Side-chain substitutions in an antibody Fv against a DUF2087 protein

The binder covers a largely helical surface near the amino terminus of its target, a DUF2087 domain-containing protein from a Bacillota bacterium. This surface mixes acidic, basic and hydrophobic side chains and includes a loop between helices. Every structure and binding outcome described here is a computational prediction, not a measurement.

Target sequence: MMDLLRQELKDYMDSEDRLLVWPCGRRYRDLALEYIASKFETGRSYTLQEVNAIINRFHSFDQAAMLRSELFENGLLDCTSDGSEYWKVGP

Starting Fv: VH: EVKLEESGGGLVQPGGSMKLSCVASGFTINIYWMNWVRQSPEKGLEWVAEIDPLLYRTGTHYAESVKGRFTISRDDSKSSVYLQMNNLRPEDTGIYYCTRTSLSEGTYWGQGTLVTVSA VL: DIVLTQSPASLAVSLGQRATISCRASESLNDGVKNLLNWFQQKPGQPPKLLIYSATNLASGVPARFSGSGSGTDFSLNIHPMEEDDIAMYFCQQDFALPETFGGGTKLEIK

In silico complex, binder last:
Amino acid sequence: MMDLLRQELKDYMDSEDRLLVWPCGRRYRDLALEYIASKFETGRSYTLQEVNAIINRFHSFDQAAMLRSELFENGLLDCTSDGSEYWKVGP
Amino acid sequence: EVKLEESGGGLVQPGGSMKLSCVASGFTINIYWMNWVRQSPEKGLEWVAEIDPLLYRTGTHYAESVKGRFTISRDDSKSSVYLQMNNLRPEDTGIYYCTRTSLSEGTYWGQGTLVTVSA
Amino acid sequence: DIVLTQSPASLAVSLGQRATISCRASESLNDGVKNLLNWFQQKPGQPPKLLIYSATNLASGVPARFSGSGSGTDFSLNIHPMEEDDIAMYFCQQDFALPETFGGGTKLEIK
């Protein structure tokens, strides 16, 4: 699974598996979000700081807050109403 | 060999319903974007609906002209994609193609099935 | 919706000469890395067939006499040398944003 995501995103990534750009096209944007979501463990709770740290390890354009918002809006992460706890949406 | 075979088209009266089927062979449908695209002399090629790969939980998408009337679905065990069409209108008339899209190979088209909506 | 305008609507080209078909998009199709514009060929009674994806990439099994160029909003399909087998309709299509949209088509004929 990760090898397929990396292969399809390779023109958008550096040699350290970080996204170099936020794709503006709809299909590559969805793929990039799935790639970042794949770095989160199912069944684990994260603080806001932990979420941003993971996102920052896998992209290089300094947009962790935007990517976190996109992950939430696309149903890949969820959080409590006060933002104190995040988790990966199943499966 | 990759194949997409559409069926279920025919003549239907306005307000009626029809279900189109697309049977795929030679590939696993749940890792591709699967679509319905229709073609008519009046409107040319017009995208209708998309169901996303299983790994992308973004779901289904519809053209504005068909929202609330059409439903795309997938049955992976039958290698099939469906389009349920309700409350059909004369402007829904056309050849309906099933398509498969991937980022590395582009889009493959089936042969199409004719839908005619006429009193 | 992103509008794709093809020109010309009809084109007649002598065997062995170059055919050039243009597609203009109402918005940029550049996603930061690629231009998300595809070209399809459709012969009478057949479904569309992919020729070019991402503006410049030749699809598998398509003859090298087909090529695509352009970026942003302006794109071209070139056929050189023109052969009888190339008589068809040609469409551009974008998959940058929903809804996917298609150009109106260009009919290519032998002069």

Residues are numbered sequentially along each chain, not by an antibody scheme. Binder residues are marked heavy-chain or light-chain, and all others belong to the target. Each candidate is built on, and compared with, the best design so far, called the reference. At the outset, acidic residues from both chains face target R26 and R27, heavy-chain CDR2 lies near E34, and light-chain CDR1 meets D11, Y12 and Y28.

The first candidate combines heavy-chain W33Y and L55P with light-chain G32V. According to the structural model, these greatly increase binding. Heavy-chain Y33 lies against R27 as the tryptophan did, while the proline keeps the contact with M1 and adds E34. The valine reaches Y12 and V21, where glycine had no lasting contact. Heavy-chain L54 also gains E34, and heavy-chain Y56 trades L31 for A37 and S38. Added nonpolar contact and a stiffer loop may both help, though no substitution can be credited alone. This candidate becomes the reference.

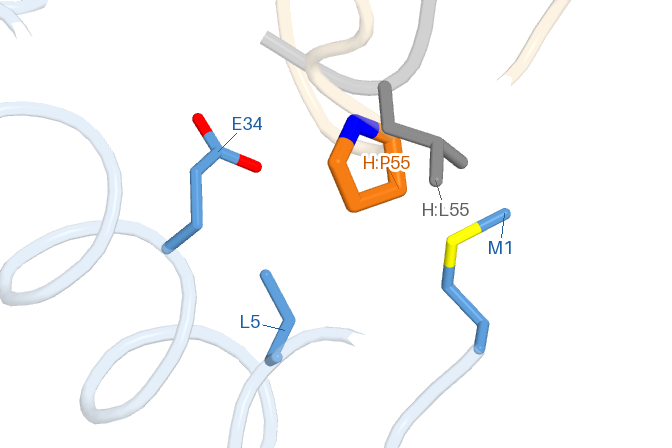
Heavy-chain L55P beside target M1, L5 and E34, with the old side chain gray, the new one orange and target residues blue. These views use one predicted model apiece and draw its polar contacts as dashes; the text counts only contacts that most of the models share.

Relative to the reference, light-chain F96L with E100M is predicted to weaken the association. In light-chain CDR3, the leucine preserves the contacts with C24 and G25 and the backbone hydrogen bond to R26. Methionine, however, only grazes R26 and R27, with which glutamate formed salt bridges. Removing a negative charge beside these arginines is the likelier cause, even though light-chain D95 picks up R26. The reference stays.

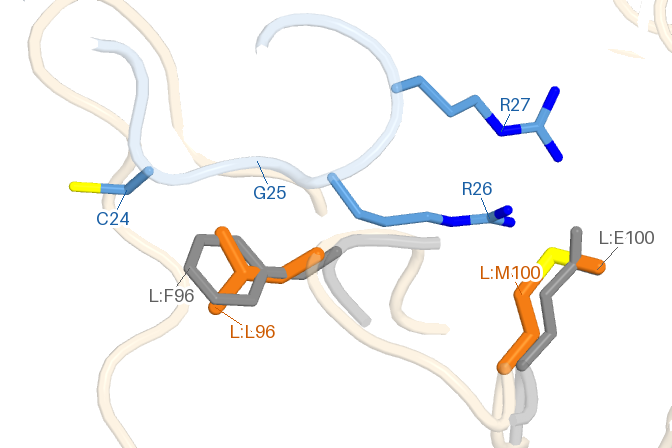
Light-chain F96L and E100M with target C24, G25, R26 and R27.

The next candidate carries heavy-chain L54I and R57T, and is expected to bind far more weakly than the reference. The leucine rested against D30 and E34, whereas isoleucine merely brushes M1. The arginine formed salt bridges with both acids and reached N74 and L76; threonine, short and neutral, only skims the region around N74. Heavy-chain Y56 loses A37, S38 and K88 too, suggesting that much of CDR2 loosens. Neither substitution is kept.

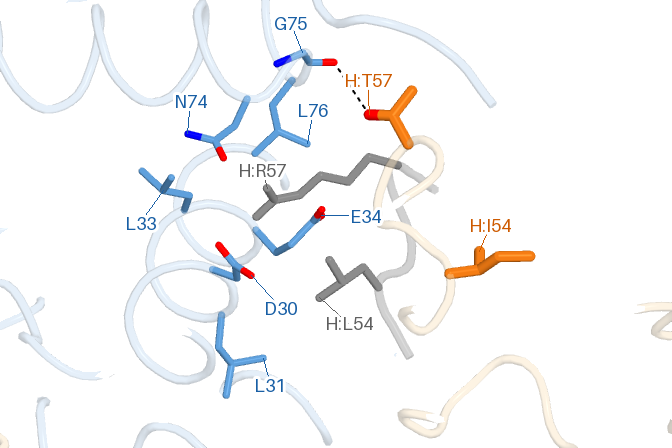
Heavy-chain R57T and L54I with target D30, L31, L33, E34, N74, G75 and L76.

Heavy-chain P53N with light-chain V33N improves predicted binding. Heavy-chain position 53 makes no sustained target contact with either side chain. The light-chain asparagine settles against D11, which valine scarcely reached, and a polar amide plausibly suits that acidic neighbor better. Heavy-chain I31 gains L5, but the salt bridge from light-chain D95 to R27 disappears, as does a hydrogen bond to Y28, so the contacts explain the gain only partly. Both substitutions enter the reference.

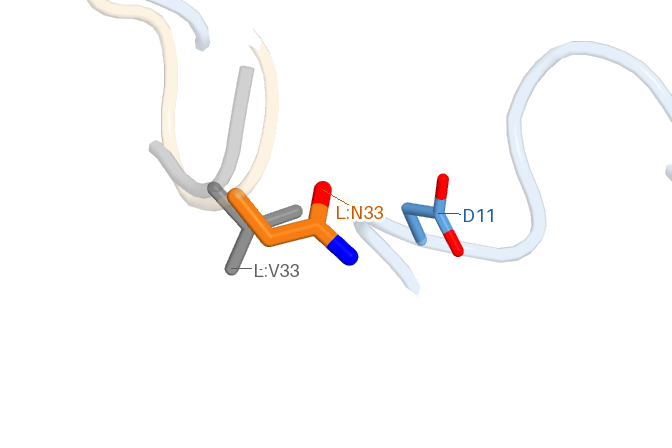
Light-chain V33N beside target D11.

Introduced into the binder, light-chain K34G and F96Y give a lower predicted affinity. The tyrosine reproduces the contacts of phenylalanine. Glycine gives up the lysine's salt bridge with D11 and its contact with Y28, while light-chain L36 also parts from Y28. The loss therefore seems to arise in CDR1, where glycine removes a side chain and may make the loop more flexible. The candidate is set aside.

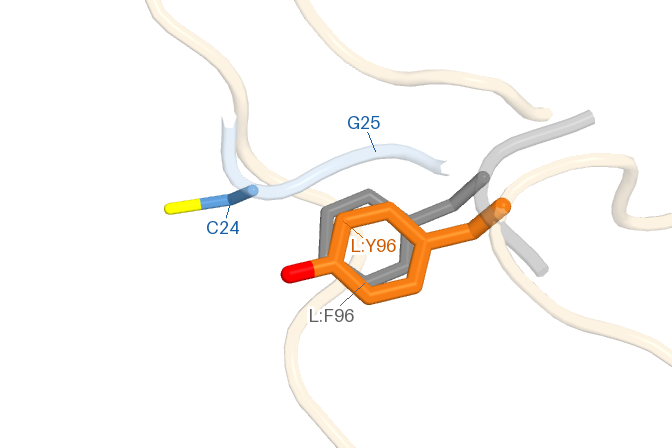
Light-chain F96Y with target C24 and G25.

For heavy-chain I29V with light-chain F96G, the computed affinity is essentially unaltered. Isoleucine and valine both lie at the margin of L4. Glycine loses the ring's contacts with C24 and G25 but retains the hydrogen bond to R26, which joins backbone to backbone and needs no side chain. The ring thus appears dispensable here. The reference is unchanged.

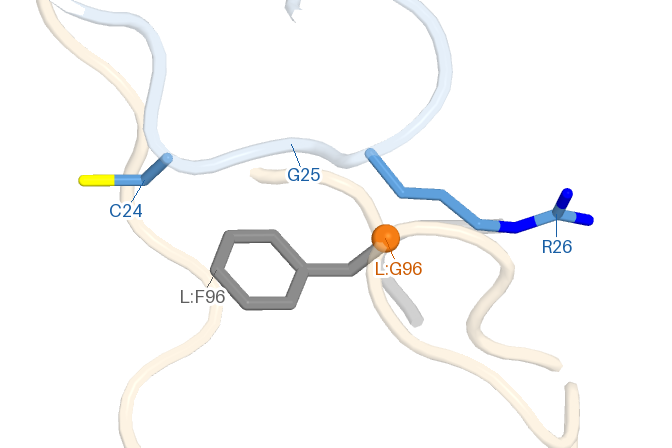
Light-chain F96G with target C24, G25 and R26.

According to the structural model, heavy-chain N35S with L54S sharply decreases binding. The asparagine had only a marginal contact with R27, and its replacement has none. At position 54, serine exchanges leucine's packing against D30 and E34 for a hydrogen bond to E34, and heavy-chain P55 and Y56 both lose that glutamate. Together with the isoleucine result, this suggests that leucine's shape helps seat the loop, although neither replacement is tested alone. The reference stands.

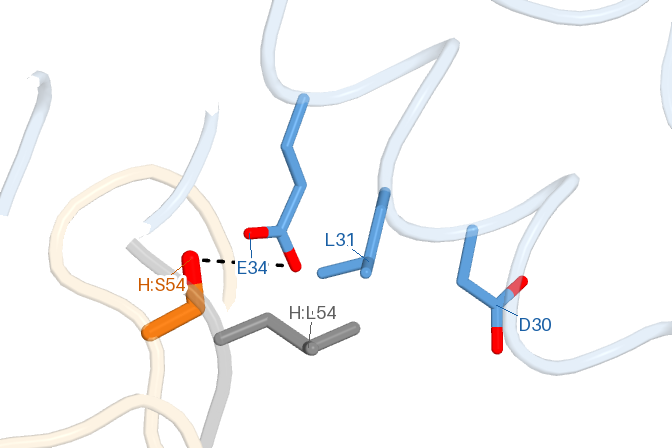
Heavy-chain L54S with target D30, L31 and E34.

Relative to the reference, heavy-chain M34V with light-chain E100D is predicted to strengthen the association. Heavy-chain position 34 stays out of contact with the target. The glutamate was paired with R27; the shorter aspartate pairs with R26, and light-chain D95 regains its salt bridge with R27. Giving each arginine its own light-chain carboxylate may account for the gain, though an indirect effect of the valine remains possible. Both substitutions are carried forward.

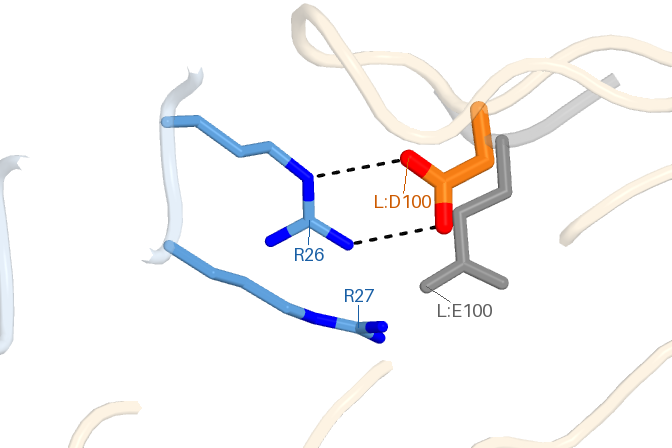
Light-chain E100D with target R26 and R27.

With heavy-chain L103S and light-chain F96Y, the candidate and the reference are expected to bind about equally. The leucine, in heavy-chain CDR3, lay against R27, Y28 and L31. Serine instead forms a hydrogen bond to E8, and heavy-chain I31 takes up contact with L31, which may compensate. The tyrosine again behaves like phenylalanine. Neither substitution is adopted.

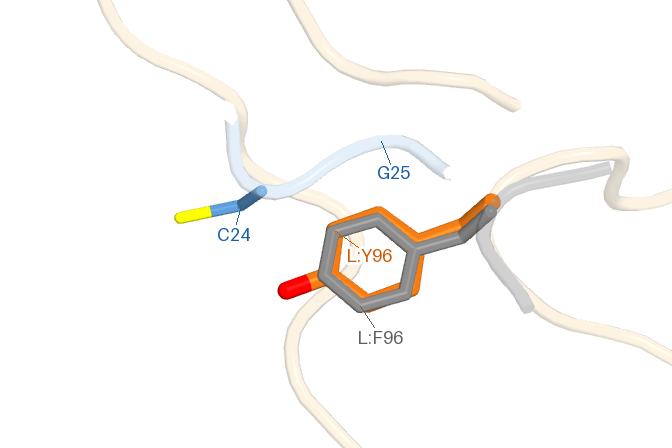
Light-chain F96Y next to target C24 and G25.

Heavy-chain L103S paired with light-chain L98I has little effect on predicted binding. Serine again trades the leucine's packing for a hydrogen bond to E8, while isoleucine lies against R26 as light-chain L98 did. The repeated result suggests that heavy-chain position 103 does not require a hydrophobic side chain. The reference is retained.

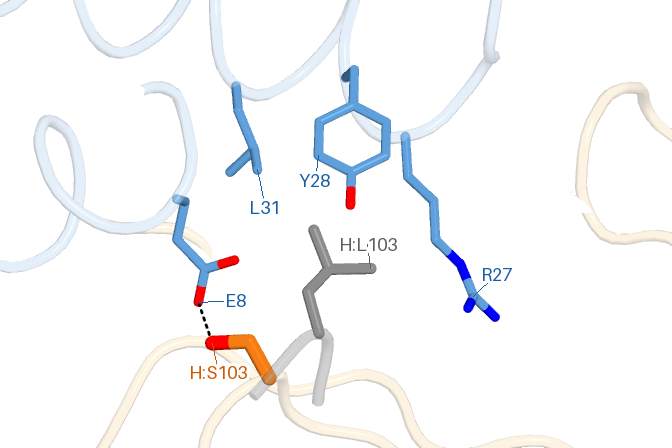
Heavy-chain L103S with target E8, R27, Y28 and L31.

Introduced together, light-chain D31E, F96S and A97G compromise the modelled affinity. Glutamate keeps the aspartate's hydrogen bonds to Y12 and the backbone of C24 and G25, and also touches P23. Serine retains only the backbone bond to R26, and glycine loses alanine's faint contact with that arginine. Light-chain D100 loses its salt bridge with R26, which pairs with heavy-chain D52 instead. Since glycine at light-chain 96 was tolerated, the missing ring is an unlikely sole cause; a disturbed CDR3 is one possibility. The candidate is dropped.

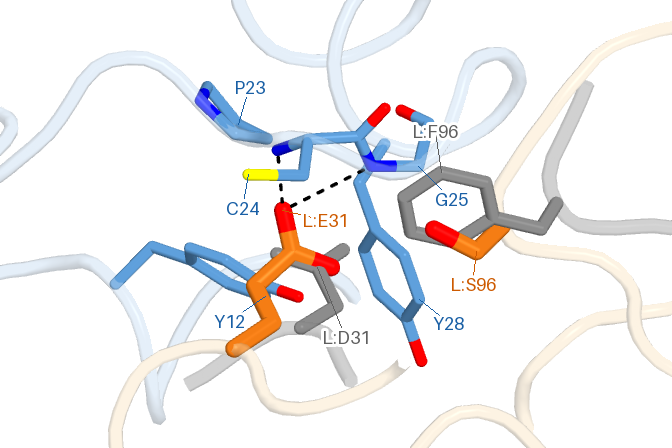
Light-chain D31E and F96S with target Y12, P23, C24, G25 and Y28.

For heavy-chain R57N with light-chain K34F, the predicted affinity is reduced. Asparagine still reaches N74 and L76 and makes a backbone hydrogen bond to E34, but cannot replace the salt bridges with D30 and E34. Phenylalanine touches D11, Y12 and Y28, yet forfeits the lysine's salt bridge with D11. Both substitutions remove a positive charge facing acidic residues, so either could be responsible. The reference stays.

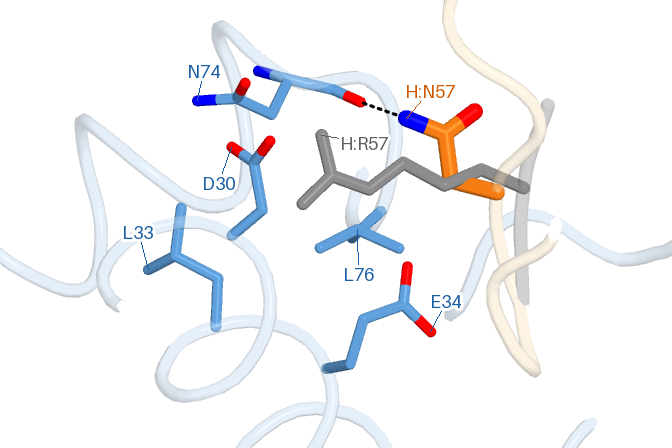
Heavy-chain R57N with target D30, L33, E34, N74 and L76.

According to the structural model, light-chain A97E with L98H leaves binding about the same. Glutamate, like alanine, is only just within reach of R26 and forms no salt bridge. Histidine maintains the leucine's contact with R26 and adds a hydrogen bond. An acid near an arginine apparently offers little unless it is placed to pair with it. The substitutions are not kept.

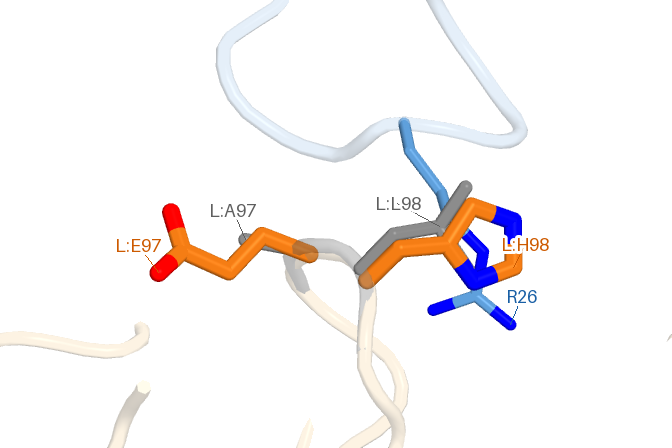
Light-chain L98H and A97E beside target R26.

Relative to the reference, heavy-chain S104R with light-chain F96Y is not predicted to alter the association appreciably. The serine's backbone hydrogen bond to E8 gives way to an arginine contact with Q7, and the new charge finds no acidic partner. Tyrosine keeps C24 and the backbone bond to R26, though not G25. Both positions seem tolerant, and the reference is unchanged.

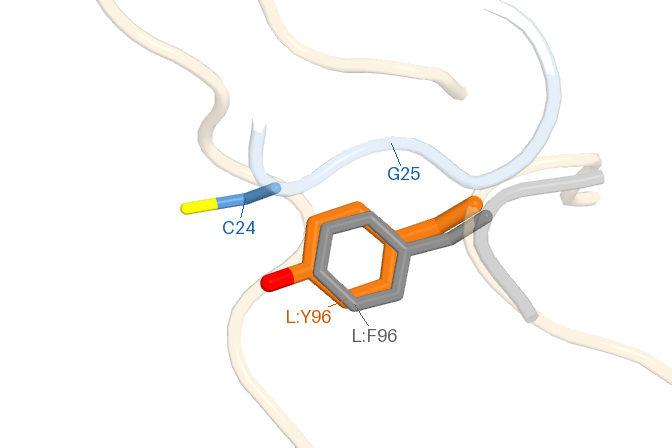
Light-chain F96Y alongside target C24 and G25.

The candidate bearing heavy-chain Y33G and Y56R and light-chain L36F is expected to bind much more weakly. Glycine removes the ring that lay against R27. Arginine gains a salt bridge with E34, but loses the tyrosine's contacts with A37 and S38 and brings its positive charge close to K88. Phenylalanine meets Y28 as leucine did. The lost aromatic surfaces and the charge repulsion are plausible causes that this candidate cannot separate. It is set aside.

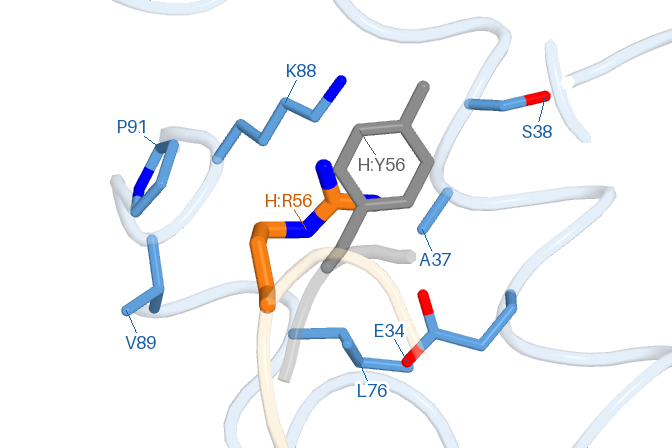
Heavy-chain Y56R with target E34, A37, S38, L76, K88, V89 and P91.

Heavy-chain N30L with light-chain K34W weakens predicted binding. Leucine touches M1 just as asparagine did. Tryptophan lies against D11 and donates a hydrogen bond to it, but the lysine's salt bridge and contact with Y28 are gone. The bulky ring may fit this site poorly, although the leucine could also contribute. The reference stands.

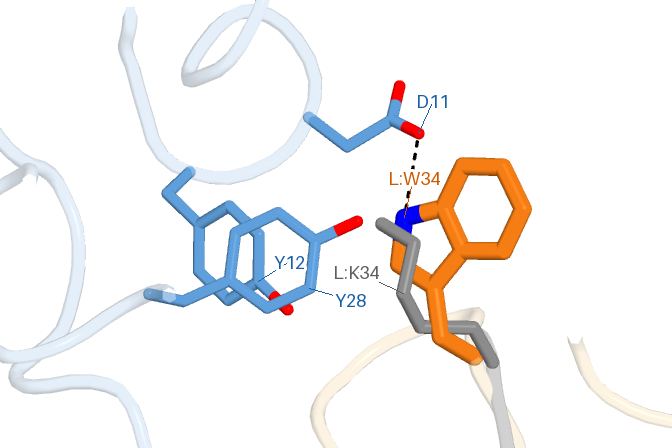
Light-chain K34W with target D11, Y12 and Y28.

Introduced into the binder, heavy-chain L103F and light-chain K34T give a predicted affinity that is roughly conserved. Phenylalanine keeps R27, Y28 and L31 and extends to E8. Threonine loses D11 and Y28 and only brushes Y12. The lysine's salt bridge is therefore not indispensable in the model: either threonine suits the loop better than glycine or a large ring does, or gains on the heavy chain offset the loss. Neither substitution is adopted.

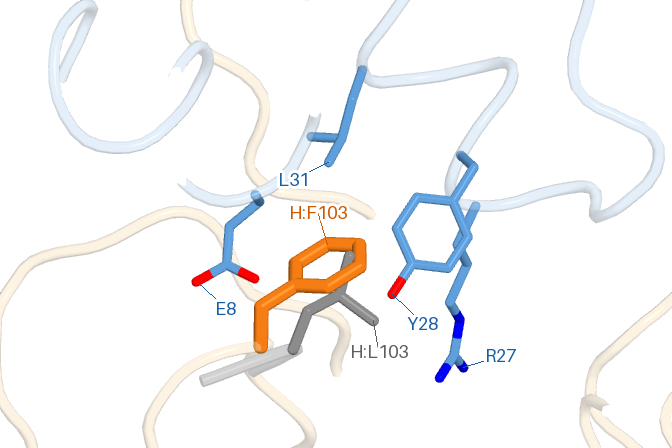
Heavy-chain L103F with target E8, R27, Y28 and L31.

For heavy-chain Y33W with light-chain N33K, the computed affinity is about the same. The restored tryptophan still lies against R27 and adds contact with L31 and a hydrogen bond to D30. Lysine touches D11 as asparagine did, without forming a salt bridge. Either ring seems to serve at heavy-chain position 33, which hints that the first candidate owed its gain mainly to its other substitutions. The reference is retained.

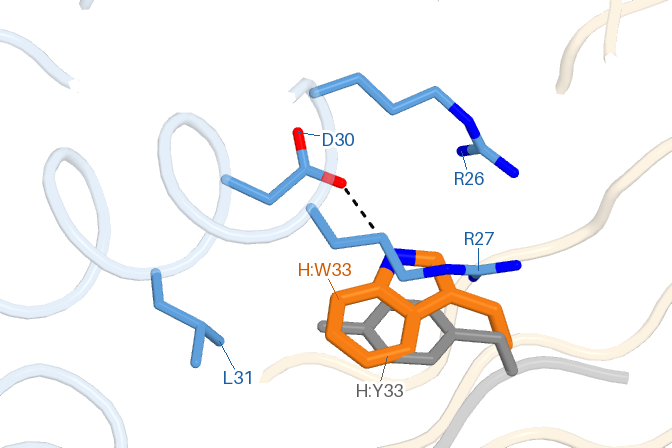
Heavy-chain Y33W with target R26, R27, D30 and L31.

The best design overall carries heavy-chain W33Y, M34V, P53N and L55P and light-chain G32V, V33N and E100D. Its interface is modelled with confidence, and it is predicted to bind far better than the starting Fv.

Final Fv: VH: EVKLEESGGGLVQPGGSMKLSCVASGFTINIYYVNWVRQSPEKGLEWVAEIDNLPYRTGTHYAESVKGRFTISRDDSKSSVYLQMNNLRPEDTGIYYCTRTSLSEGTYWGQGTLVTVSA VL: DIVLTQSPASLAVSLGQRATISCRASESLNDVNKNLLNWFQQKPGQPPKLLIYSATNLASGVPARFSGSGSGTDFSLNIHPMEEDDIAMYFCQQDFALPDTFGGGTKLEIK

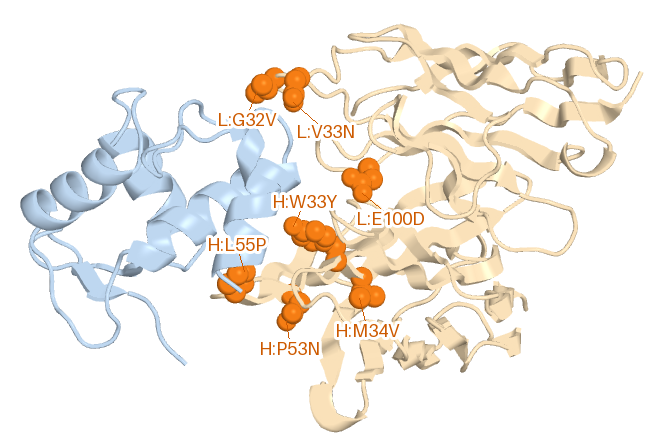
The final complex, with the target pale blue, the binder pale orange and the side chains that differ from the start as orange spheres.

The predictions favor a binder that complements both the basic and the acidic patches of this target, with the caution that substitutions are always assessed in groups. Target R26 and R27 call for well-placed carboxylates, here heavy-chain E50 and light-chain D95 and D100, with an aromatic ring at heavy-chain 33 against R27. The helix bearing D30 and E34 is best met by heavy-chain CDR2, with leucine at 54, proline at 55, tyrosine at 56 and arginine at 57. Around target D11, Y12 and Y28, the favored light-chain residues are aspartate at 31, valine at 32, asparagine at 33 and lysine at 34, although lysine at 33 and threonine at 34 are each tolerated in one combination. Light-chain 96 seems to matter chiefly through its backbone, and light-chain 98 and heavy-chain 103 and 104 accept varied side chains.

The changes to avoid, on these predictions, are replacing heavy-chain L54 or R57, stripping the ring from heavy-chain 33, placing a positive charge near target K88, removing the negative charge at light-chain 100, and putting glycine or a large aromatic residue at light-chain 34.